The target was the tRNA (guanine-N1)-methyltransferase of Rhodococcus: MDIPPLHEDLPTVRAWVQESTVWTARRGGRLVGAVRGTADGTAWQIGRLMVAPDLAGNGLGRRLLQHVEQNAPEHTTSFELFTGSKSVRNIRLYTRAGYSQLPPDPSHIPGVVYLSKPNAINSD

The starting binder was a nanobody of 124 residues: QVQLVETGGGLVQPGGSLRLSCTASGFILGDFSMNWVRQAPGKGLEWLSLILDGDDFTSYADSVKGRFTISRDNAKNTLYLQMNSLQPDDTAVYFCARMISPRSIDPKSPRMHWGQGTQVTVSS

Structure prediction before any mutation:
Amino acid sequence: MDIPPLHEDLPTVRAWVQESTVWTARRGGRLVGAVRGTADGTAWQIGRLMVAPDLAGNGLGRRLLQHVEQNAPEHTTSFELFTGSKSVRNIRLYTRAGYSQLPPDPSHIPGVVYLSKPNAINSD
Amino acid sequence: QVQLVETGGGLVQPGGSLRLSCTASGFILGDFSMNWVRQAPGKGLEWLSLILDGDDFTSYADSVKGRFTISRDNAKNTLYLQMNSLQPDDTAVYFCARMISPRSIDPKSPRMHWGQGTQVTVSS
């Protein structure tokens, strides 16, 4: 049996890669925070949210999240992300920012929670 | 240009071990959630394992939990799958995949970027 040709996926993957942006925060050259946004249709997929442990609770995580949301493509209708179910601090950060956990789904990866927030600018 | 190259496949006897490698170029591997999937002869794709972007949370399918270990080395931009206690049912082409969206592990979905795969054959 032949494996499906991979070349049919390459043009689509290049478009997704080209619409990914990573923002970083540095203190004296040290990476202390990061966040990634990736376009997926009208969804803005947010990931890579990281704050150095010594800066936890200083509001950097909220600022990074706000920044990546503000830089979403103009047509974005929702912000979406996923995280480990044991990541209590991150889940609390997202919930305070207006994200809601999606209901469990058999297609979901075990131990991962999925969250979304409508984009208020485009939520008709 | 995004590229994922899997290596380390081969022929192994039942009960044996293999370590698969996936070297990424064109992106920073630690900025994305990464997966291992496989396709056995005549079967669909089977998701095996995830390592999340930004932390070390890992998840496994029940079929491989306890036998397979996903890991990454960000300095080498490389993802690994350590496979122990291999059995004939593990015979498949193994792919690493960069997750853009957590909603689907469908190979035709624009939410995943795939490598070319490496063949693992478990036979006495």
């Amino acid at each position: 049996m032949d494996i499906p040709p991979l070349h049919e996926d390459l043009p689509t993957v290049r478009a997704w890669v080209q619409e990914s942006t990573v923002w970083t925060a540095r203190r004296g050259g040290r990476l202390v925070g990061a966040v990634r946004g990736t376009a997926d249709g009208t969804a803005w997929q947010i990931g890579r949210l990281m704050v150095a442990p010594d800066l936890a609770g200083n509001g950097l995580g909220r600022r990074l999240l706000q920044h990546v949301e503000q830089n979403a493509p103009e047509h974005t209708t929702s912000f979406e992300l996923f995280t480990g179910s044991k990541s209590v601090r991150n889940i609390r950060l997202y919930t305070r920012a207006g994200y809601s956990q999606l209901p469990p789904d058999p297609s979901h990866i075990p131990g991962v929670v999925y969250l979304s927030k409508p984009n208020a600018i485009n939520s008709d | 240009q995004v590229q994922l190259v899997e290596t380390g496949g081969g022929l192994v006897q039942p009960g044996g071990s293999l370590r698969l490698s996936c070297t990424a170029s064109g992106f920073i591997l630690g900025d994305f959630s990464m997966n291992w999937v496989r396709q056995a002869p005549g079967k669909g794709l089977e998701w095996l394992s995830l390592i999340l972007d930004g932390d070390d949370f890992t998840s496994y399918a029940d079929s491989v939990k306890g036998r397979f270990t996903i890991s990454r080395d960000n300095a080498k931009n490389t993802l690994y799958l350590q496979m122990n206690s291999l059995q004939p049912d593990d015979t498949a082409v193994y792919f690493c995949a960069r997750m853009i969206s957590p909603r689907s592990i469908d190979p035709k979905s624009p939410r995943m970027h795939w490598g070319q795969g490496t063949q693992v054959t478990v036979s006495s």

The site lay across the target's beta strands and neighboring loops. It offered a hydrophobic patch around Phe82, Ile109 and Tyr114, a basic pair in Arg36 and Arg48, and a polar stretch made of Asp40, Gln45 and Glu80. Residues are numbered sequentially along each chain, not by an antibody scheme. All structures and outcomes here were computed, and none was tested in the lab.

Step 1 tried F32R+S33N+F57M. In the binder's CDR1, Phe32 lay against target Ser20 and Arg36, and Ser33 against Phe82, while Phe57 in CDR2 covered target Gly84 and Gly111. The variant came out far behind in the prediction. The model could not place it reliably, so no single substitution could be blamed.

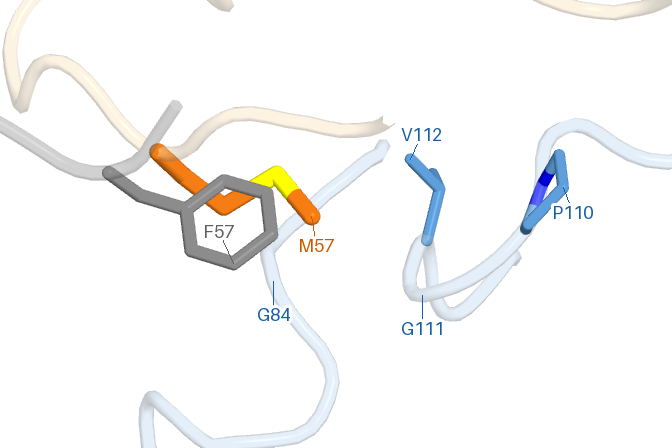
F57M near target Gly84, Pro110 and Gly111, with the old side chain gray, the new one orange and target residues blue. Each close-up shows one of several predicted models, with close polar atoms joined by dashes; the discussion ignores those that don't recur across predictions.

Step 2 made P102Y in CDR3, where the proline touched target Phe82 and Tyr114. Predicted affinity was essentially unchanged, and the start remained the reference, the design to beat. The tyrosine also reached target Glu80 and Leu102, but wider contact alone brought no benefit.

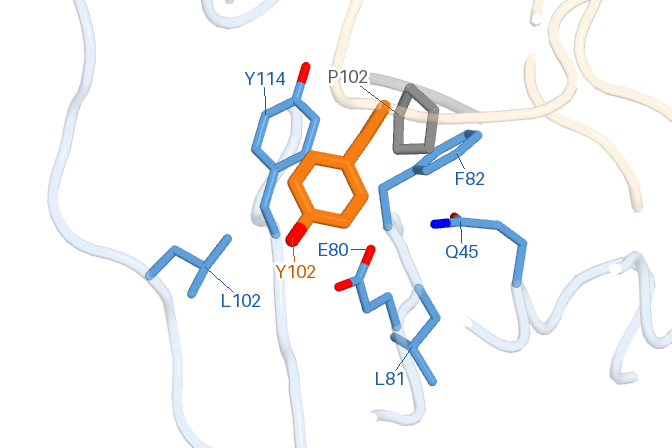
P102Y among target Glu80, Phe82, Leu102 and Tyr114.

Step 3, I105L, changed a CDR3 residue with no lasting hold on the target. It came out level in the prediction and was not kept. Leucine found no steady partner either.

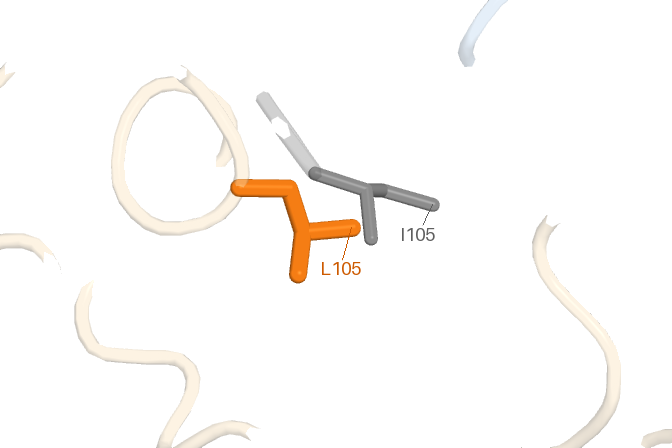
I105L, with no target residue close enough to draw.

Step 4 combined L52I+S101G+P102Y+I105L. Binder Leu52 in CDR2 rested on target Phe82 and Thr83, and Ser101 in CDR3 hydrogen-bonded to target Asp40 and touched Gln45. Binder Pro102 and Ile105 were as before. The result was a predicted gain, and all four substitutions entered the reference.

In a shifted pose, Tyr102 spread over target Glu80, Leu81, Phe82, Leu102 and Tyr114, and Leu105 reached target Ile109. Ile52 kept target Phe82, while Gly101 gave up the hydrogen bond. Since P102Y and I105L had each been neutral, the gain probably came from the other substitutions or from the combination. Glycine may have let the loop settle differently.

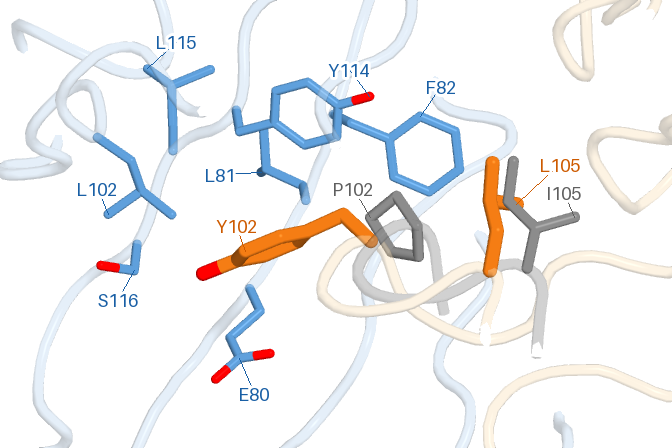
P102Y and I105L with target Glu80, Leu81, Phe82, Leu102 and Tyr114.

Step 5 was G26A+R98Q+I100L. Gly26 in CDR1 grazed target Val17. In CDR3, Arg98 formed a salt bridge with target Glu19, and Ile100 leaned on target Thr38. By the model, binding was about as likely as before, so the reference stayed. The salt bridge disappeared and Leu100 made only light contact, but the pose moved and binder Asp53 gained packing against target Arg48, perhaps in compensation.

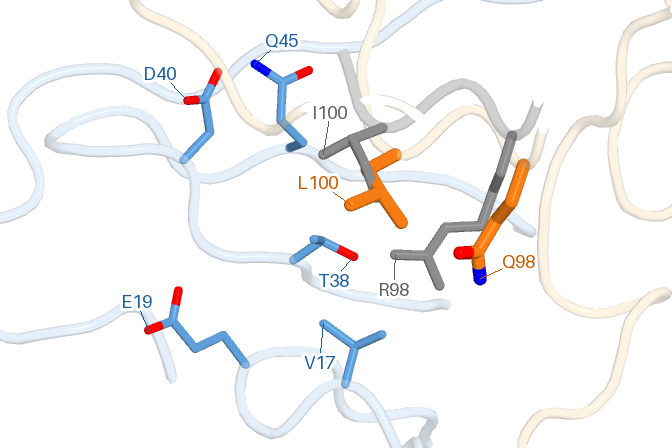
I100L and R98Q with target Val17, Glu19, Thr38 and Gln45.

Step 6 introduced I28W+I52S+G101R. Ile28 in CDR1 brushed target Trp16, Ile52 sat on target Phe82, and Gly101 skimmed target Gln45 and Phe82. A large predicted loss followed. Arg101 made salt bridges to target Asp40 and Glu80, yet Trp28 found little to hold, Ser52 lost steady contact, and Leu105 left target Ile109 as the binder shifted. The new charge pairs apparently could not repay the lost hydrophobic packing.

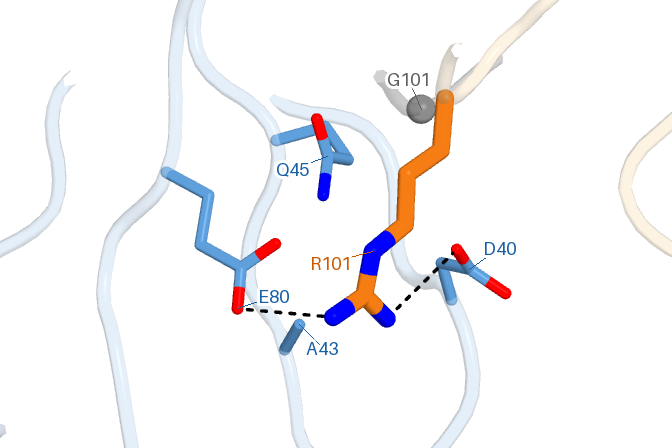
G101R beside target Asp40, Gln45 and Glu80.

Step 7 tested I28T+F32Y+M99I. Binder Ile28 still brushed target Trp16, Phe32 lay on target Arg36, and Met99 in CDR3 touched target Phe82 and Ile109. This set came out ahead in the prediction and became the reference.

Tyr32 kept the arginine contact and added a hydrogen bond to target Ser20, while Thr28 had no steady partner. Ile99 touched only target Phe82, and in the adjusted pose binder Leu105 joined it there and binder Asp53 packed against target Arg48. Either the added hydroxyl or the repacking could have helped, since neither was tested alone.

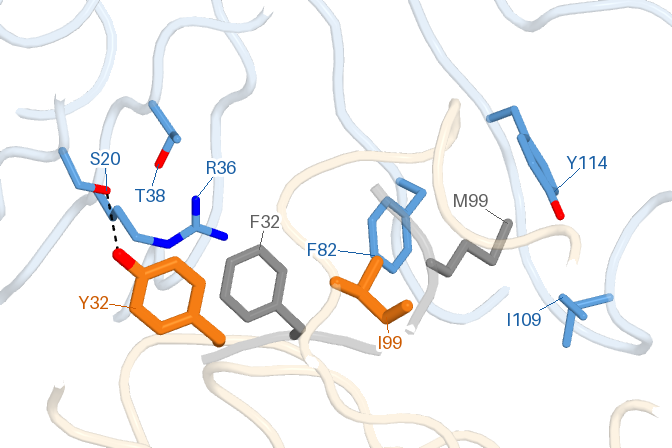
F32Y and M99I with target Ser20, Arg36, Phe82 and Ile109.

Step 8 applied I52N+F57S+P107L. Binder Ile52 now touched target Phe82 and Thr83, Phe57 covered target Gly84 and Gly111, and Pro107 in CDR3 had no steady contact. The change was expected to reduce affinity sharply. Asn52 and Ser57 only grazed the surface, Leu107 stayed unengaged, and the pose moved. A polar amide is plausibly a poor partner for target Phe82, though the substitutions were not separated here.

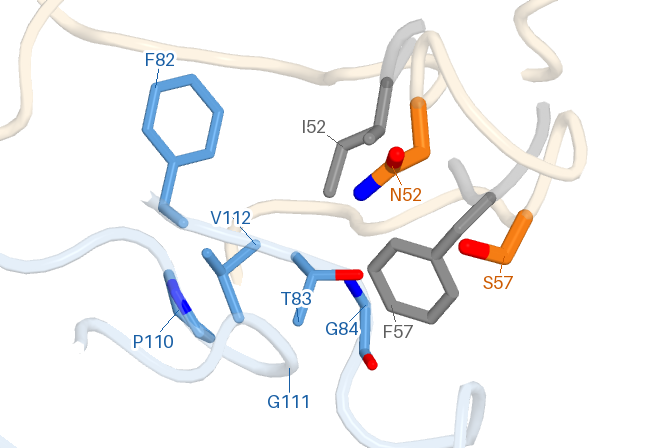
I52N and F57S with target Phe82, Thr83, Gly84 and Gly111.

Step 9 was S59G+I100V+Y102T+H113I. Ser59 in CDR2 hydrogen-bonded to the backbone of target Pro110, and Ile100 touched target Gln18, Thr38 and Asp40, with a backbone hydrogen bond to Arg36. Tyr102 covered the patch around target Phe82, and His113 in CDR3 met target Trp16. The model rated this variant far less likely to bind and gave it no dependable pose. Trimming several contact residues together may have removed too much support.

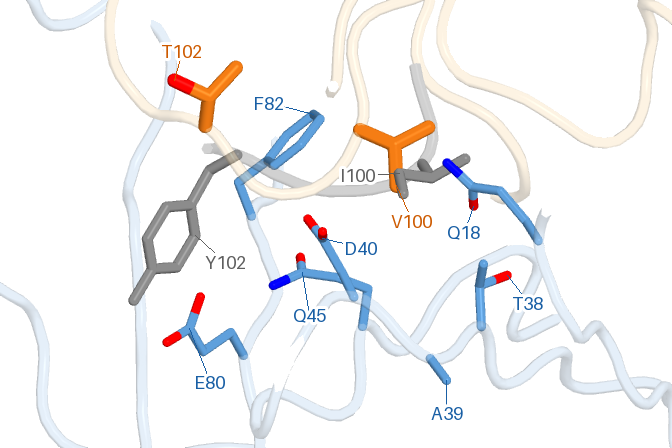
Y102T and I100V with target Thr38, Asp40, Glu80 and Phe82.

Step 10, G101S, restored the original serine where glycine skimmed target Gln45 and Phe82. The predicted loss was large. Serine hydrogen-bonded to target Asp40 and Gln45, but the pose shifted and binder Ile100 lost its packing on that aspartate. This isolated substitution suggested that glycine's small size or backbone freedom was worth more than the added bonds.

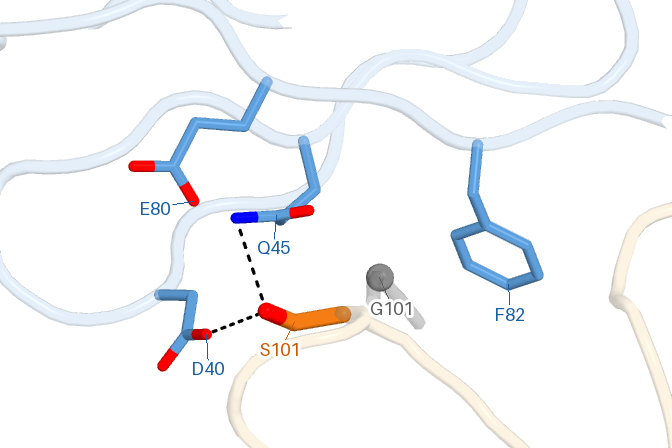
G101S beside target Asp40, Gln45 and Phe82.

Step 11 joined F57S+G101S+Y102F+R103S. Binder Phe57, Gly101 and Tyr102 had the contacts already described, and Arg103 in CDR3 formed a salt bridge with target Glu80. The variant fell far behind in the prediction. Phe102 kept most of the tyrosine's contacts, and binder Ser104 gained hydrogen bonds to target Glu80. However, the salt bridge vanished, and binder Ile100 and Leu105 lost packing. G101S alone might have accounted for the drop.

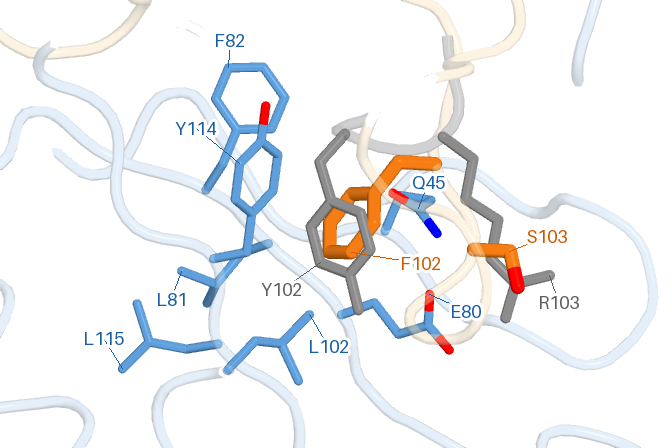
Y102F and R103S with target Gln45, Glu80, Phe82 and Tyr114.

Step 12 made I99L at a residue resting on target Phe82. It was expected to reduce affinity greatly. Leucine still touched that ring, but binder Leu105 lost its contacts with target Phe82 and Tyr114. Moving the side chain's branch point probably disturbed its neighbor's fit.

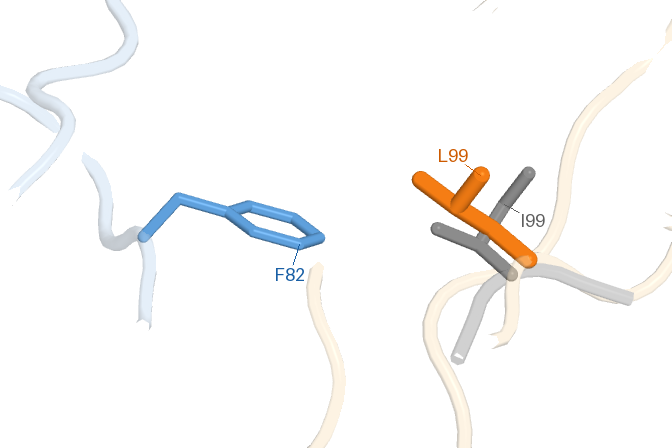
I99L next to target Phe82.

Step 13, S33G, removed a small CDR1 side chain that also touched target Phe82. Binding became much less likely, by the model. Glycine held no steady contact, so the serine may have filled a small space beside the ring or steadied its own loop.

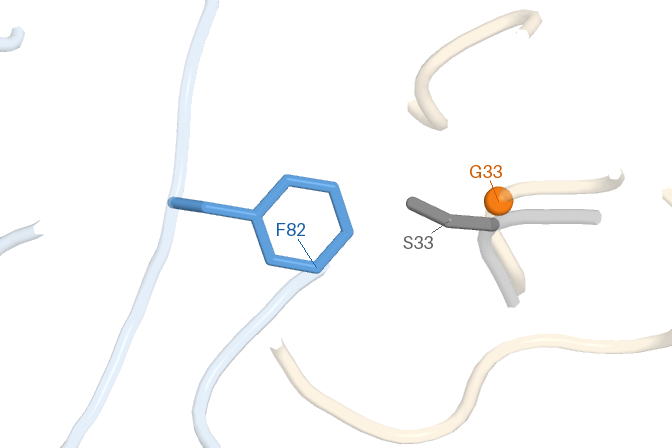
S33G next to target Phe82.

Step 14 tried I52P+D53E+G101N+Y102R. Binder Ile52, Gly101 and Tyr102 bordered target Phe82. Asp53 in CDR2 formed a salt bridge with target Arg36 and a hydrogen bond to the backbone of Arg48. The prediction showed a steep loss. Glu53 preserved both polar links and Asn101 bonded to target Asp40, but Pro52, Arg102 and the unchanged Ile99 all lost target Phe82. Breaking up that hydrophobic cluster was a likely cause.

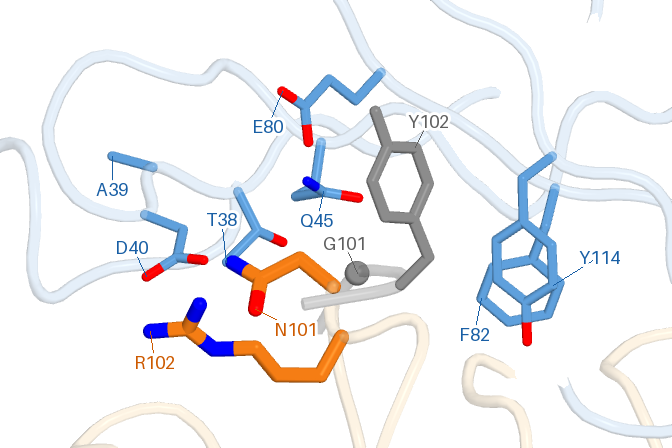
Y102R and G101N with target Asp40, Gln45, Phe82 and Tyr114.

Step 15 combined Y32H+S33R+G54S+G101D. Binder Tyr32 held target Ser20 and Arg36, Ser33 and Gly101 lay near target Phe82, and Gly54 in CDR2 grazed target Arg48. The variant landed far behind in the prediction. Its placement was too uncertain to read contacts from, though crowding by Arg33 or repulsion between Asp101 and the target's acidic residues was plausible.

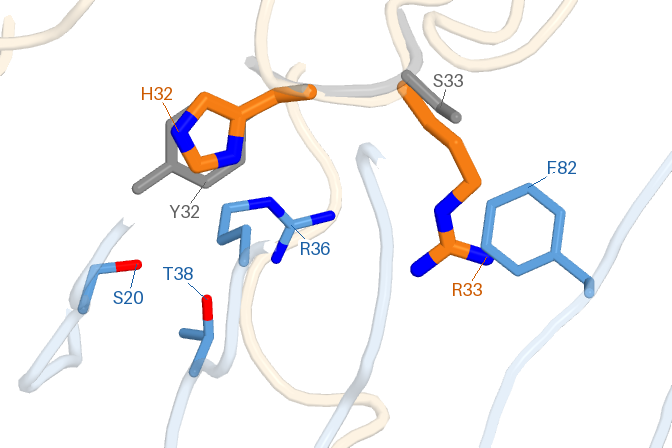
Y32H and S33R, laid onto the earlier design's pose, with target Ser20, Arg36 and Phe82.

Step 16 made F57S alone, replacing the ring over target Gly84 and Gly111. It was expected to enhance affinity and was kept. Ser57 only brushed target Gly84, while binder Leu50 and Ile52 lost contact with target Ile109 and Thr83 respectively, so the contacts did not explain the gain. The result did suggest that steps 8 and 11 had suffered from the accompanying substitutions.

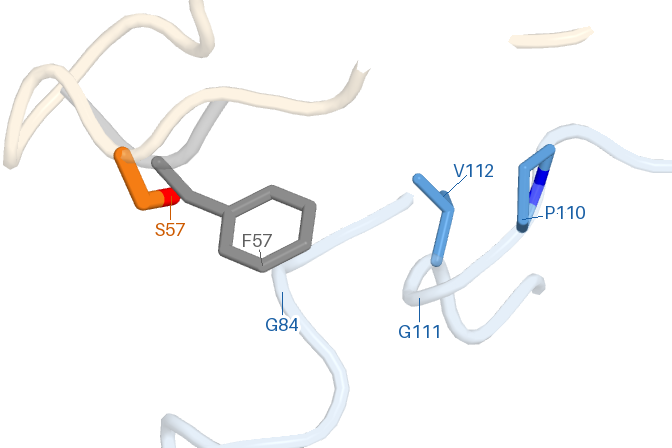
F57S near target Gly84, Pro110 and Gly111.

That design was the best overall, far ahead of the start in the prediction and with a confidently modelled interface. It carried I28T+F32Y+L52I+F57S+M99I+S101G+P102Y+I105L: QVQLVETGGGLVQPGGSLRLSCTASGFTLGDYSMNWVRQAPGKGLEWLSLIIDGDDSTSYADSVKGRFTISRDNAKNTLYLQMNSLQPDDTAVYFCARIIGYRSLDPKSPRMHWGQGTQVTVSS

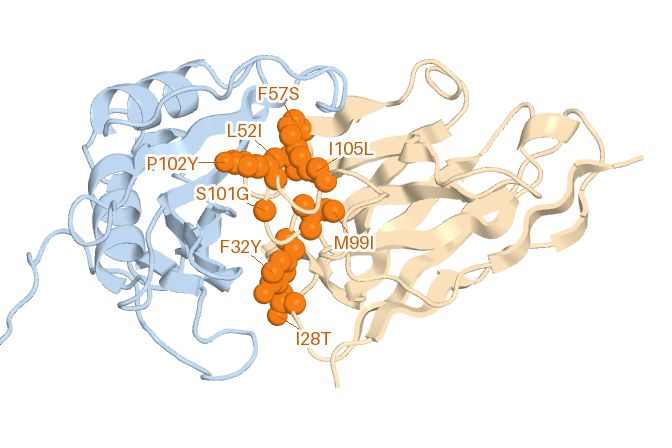
The final complex, with the target pale blue, the binder pale orange and side chains that differ from the start as orange spheres.

The predictions favored a binder that surrounded target Phe82 with closely fitted side chains: a small serine at 33, isoleucines at 52 and 99, an aromatic tyrosine at 102 and leucine at 105. Around that core, binder Asp31 and Asp53 paired with target Arg48 and Arg36, and binder Tyr32 lay against the latter. Binder Arg103 and Arg111 paired with target Glu80 and Asp40. These charge pairs were present in the best design, although none was tested alone.

The single substitutions gave the firmest advice, favoring glycine over serine at binder position 101, isoleucine over leucine at 99, serine over glycine at 33 and serine over phenylalanine at 57. With less certainty, the combinations argued against polar residues or proline at 52 and against losing the aromatic ring at 102. The model repeatedly disfavored variants that gained hydrogen bonds or salt bridges to target Asp40 at the cost of packing elsewhere.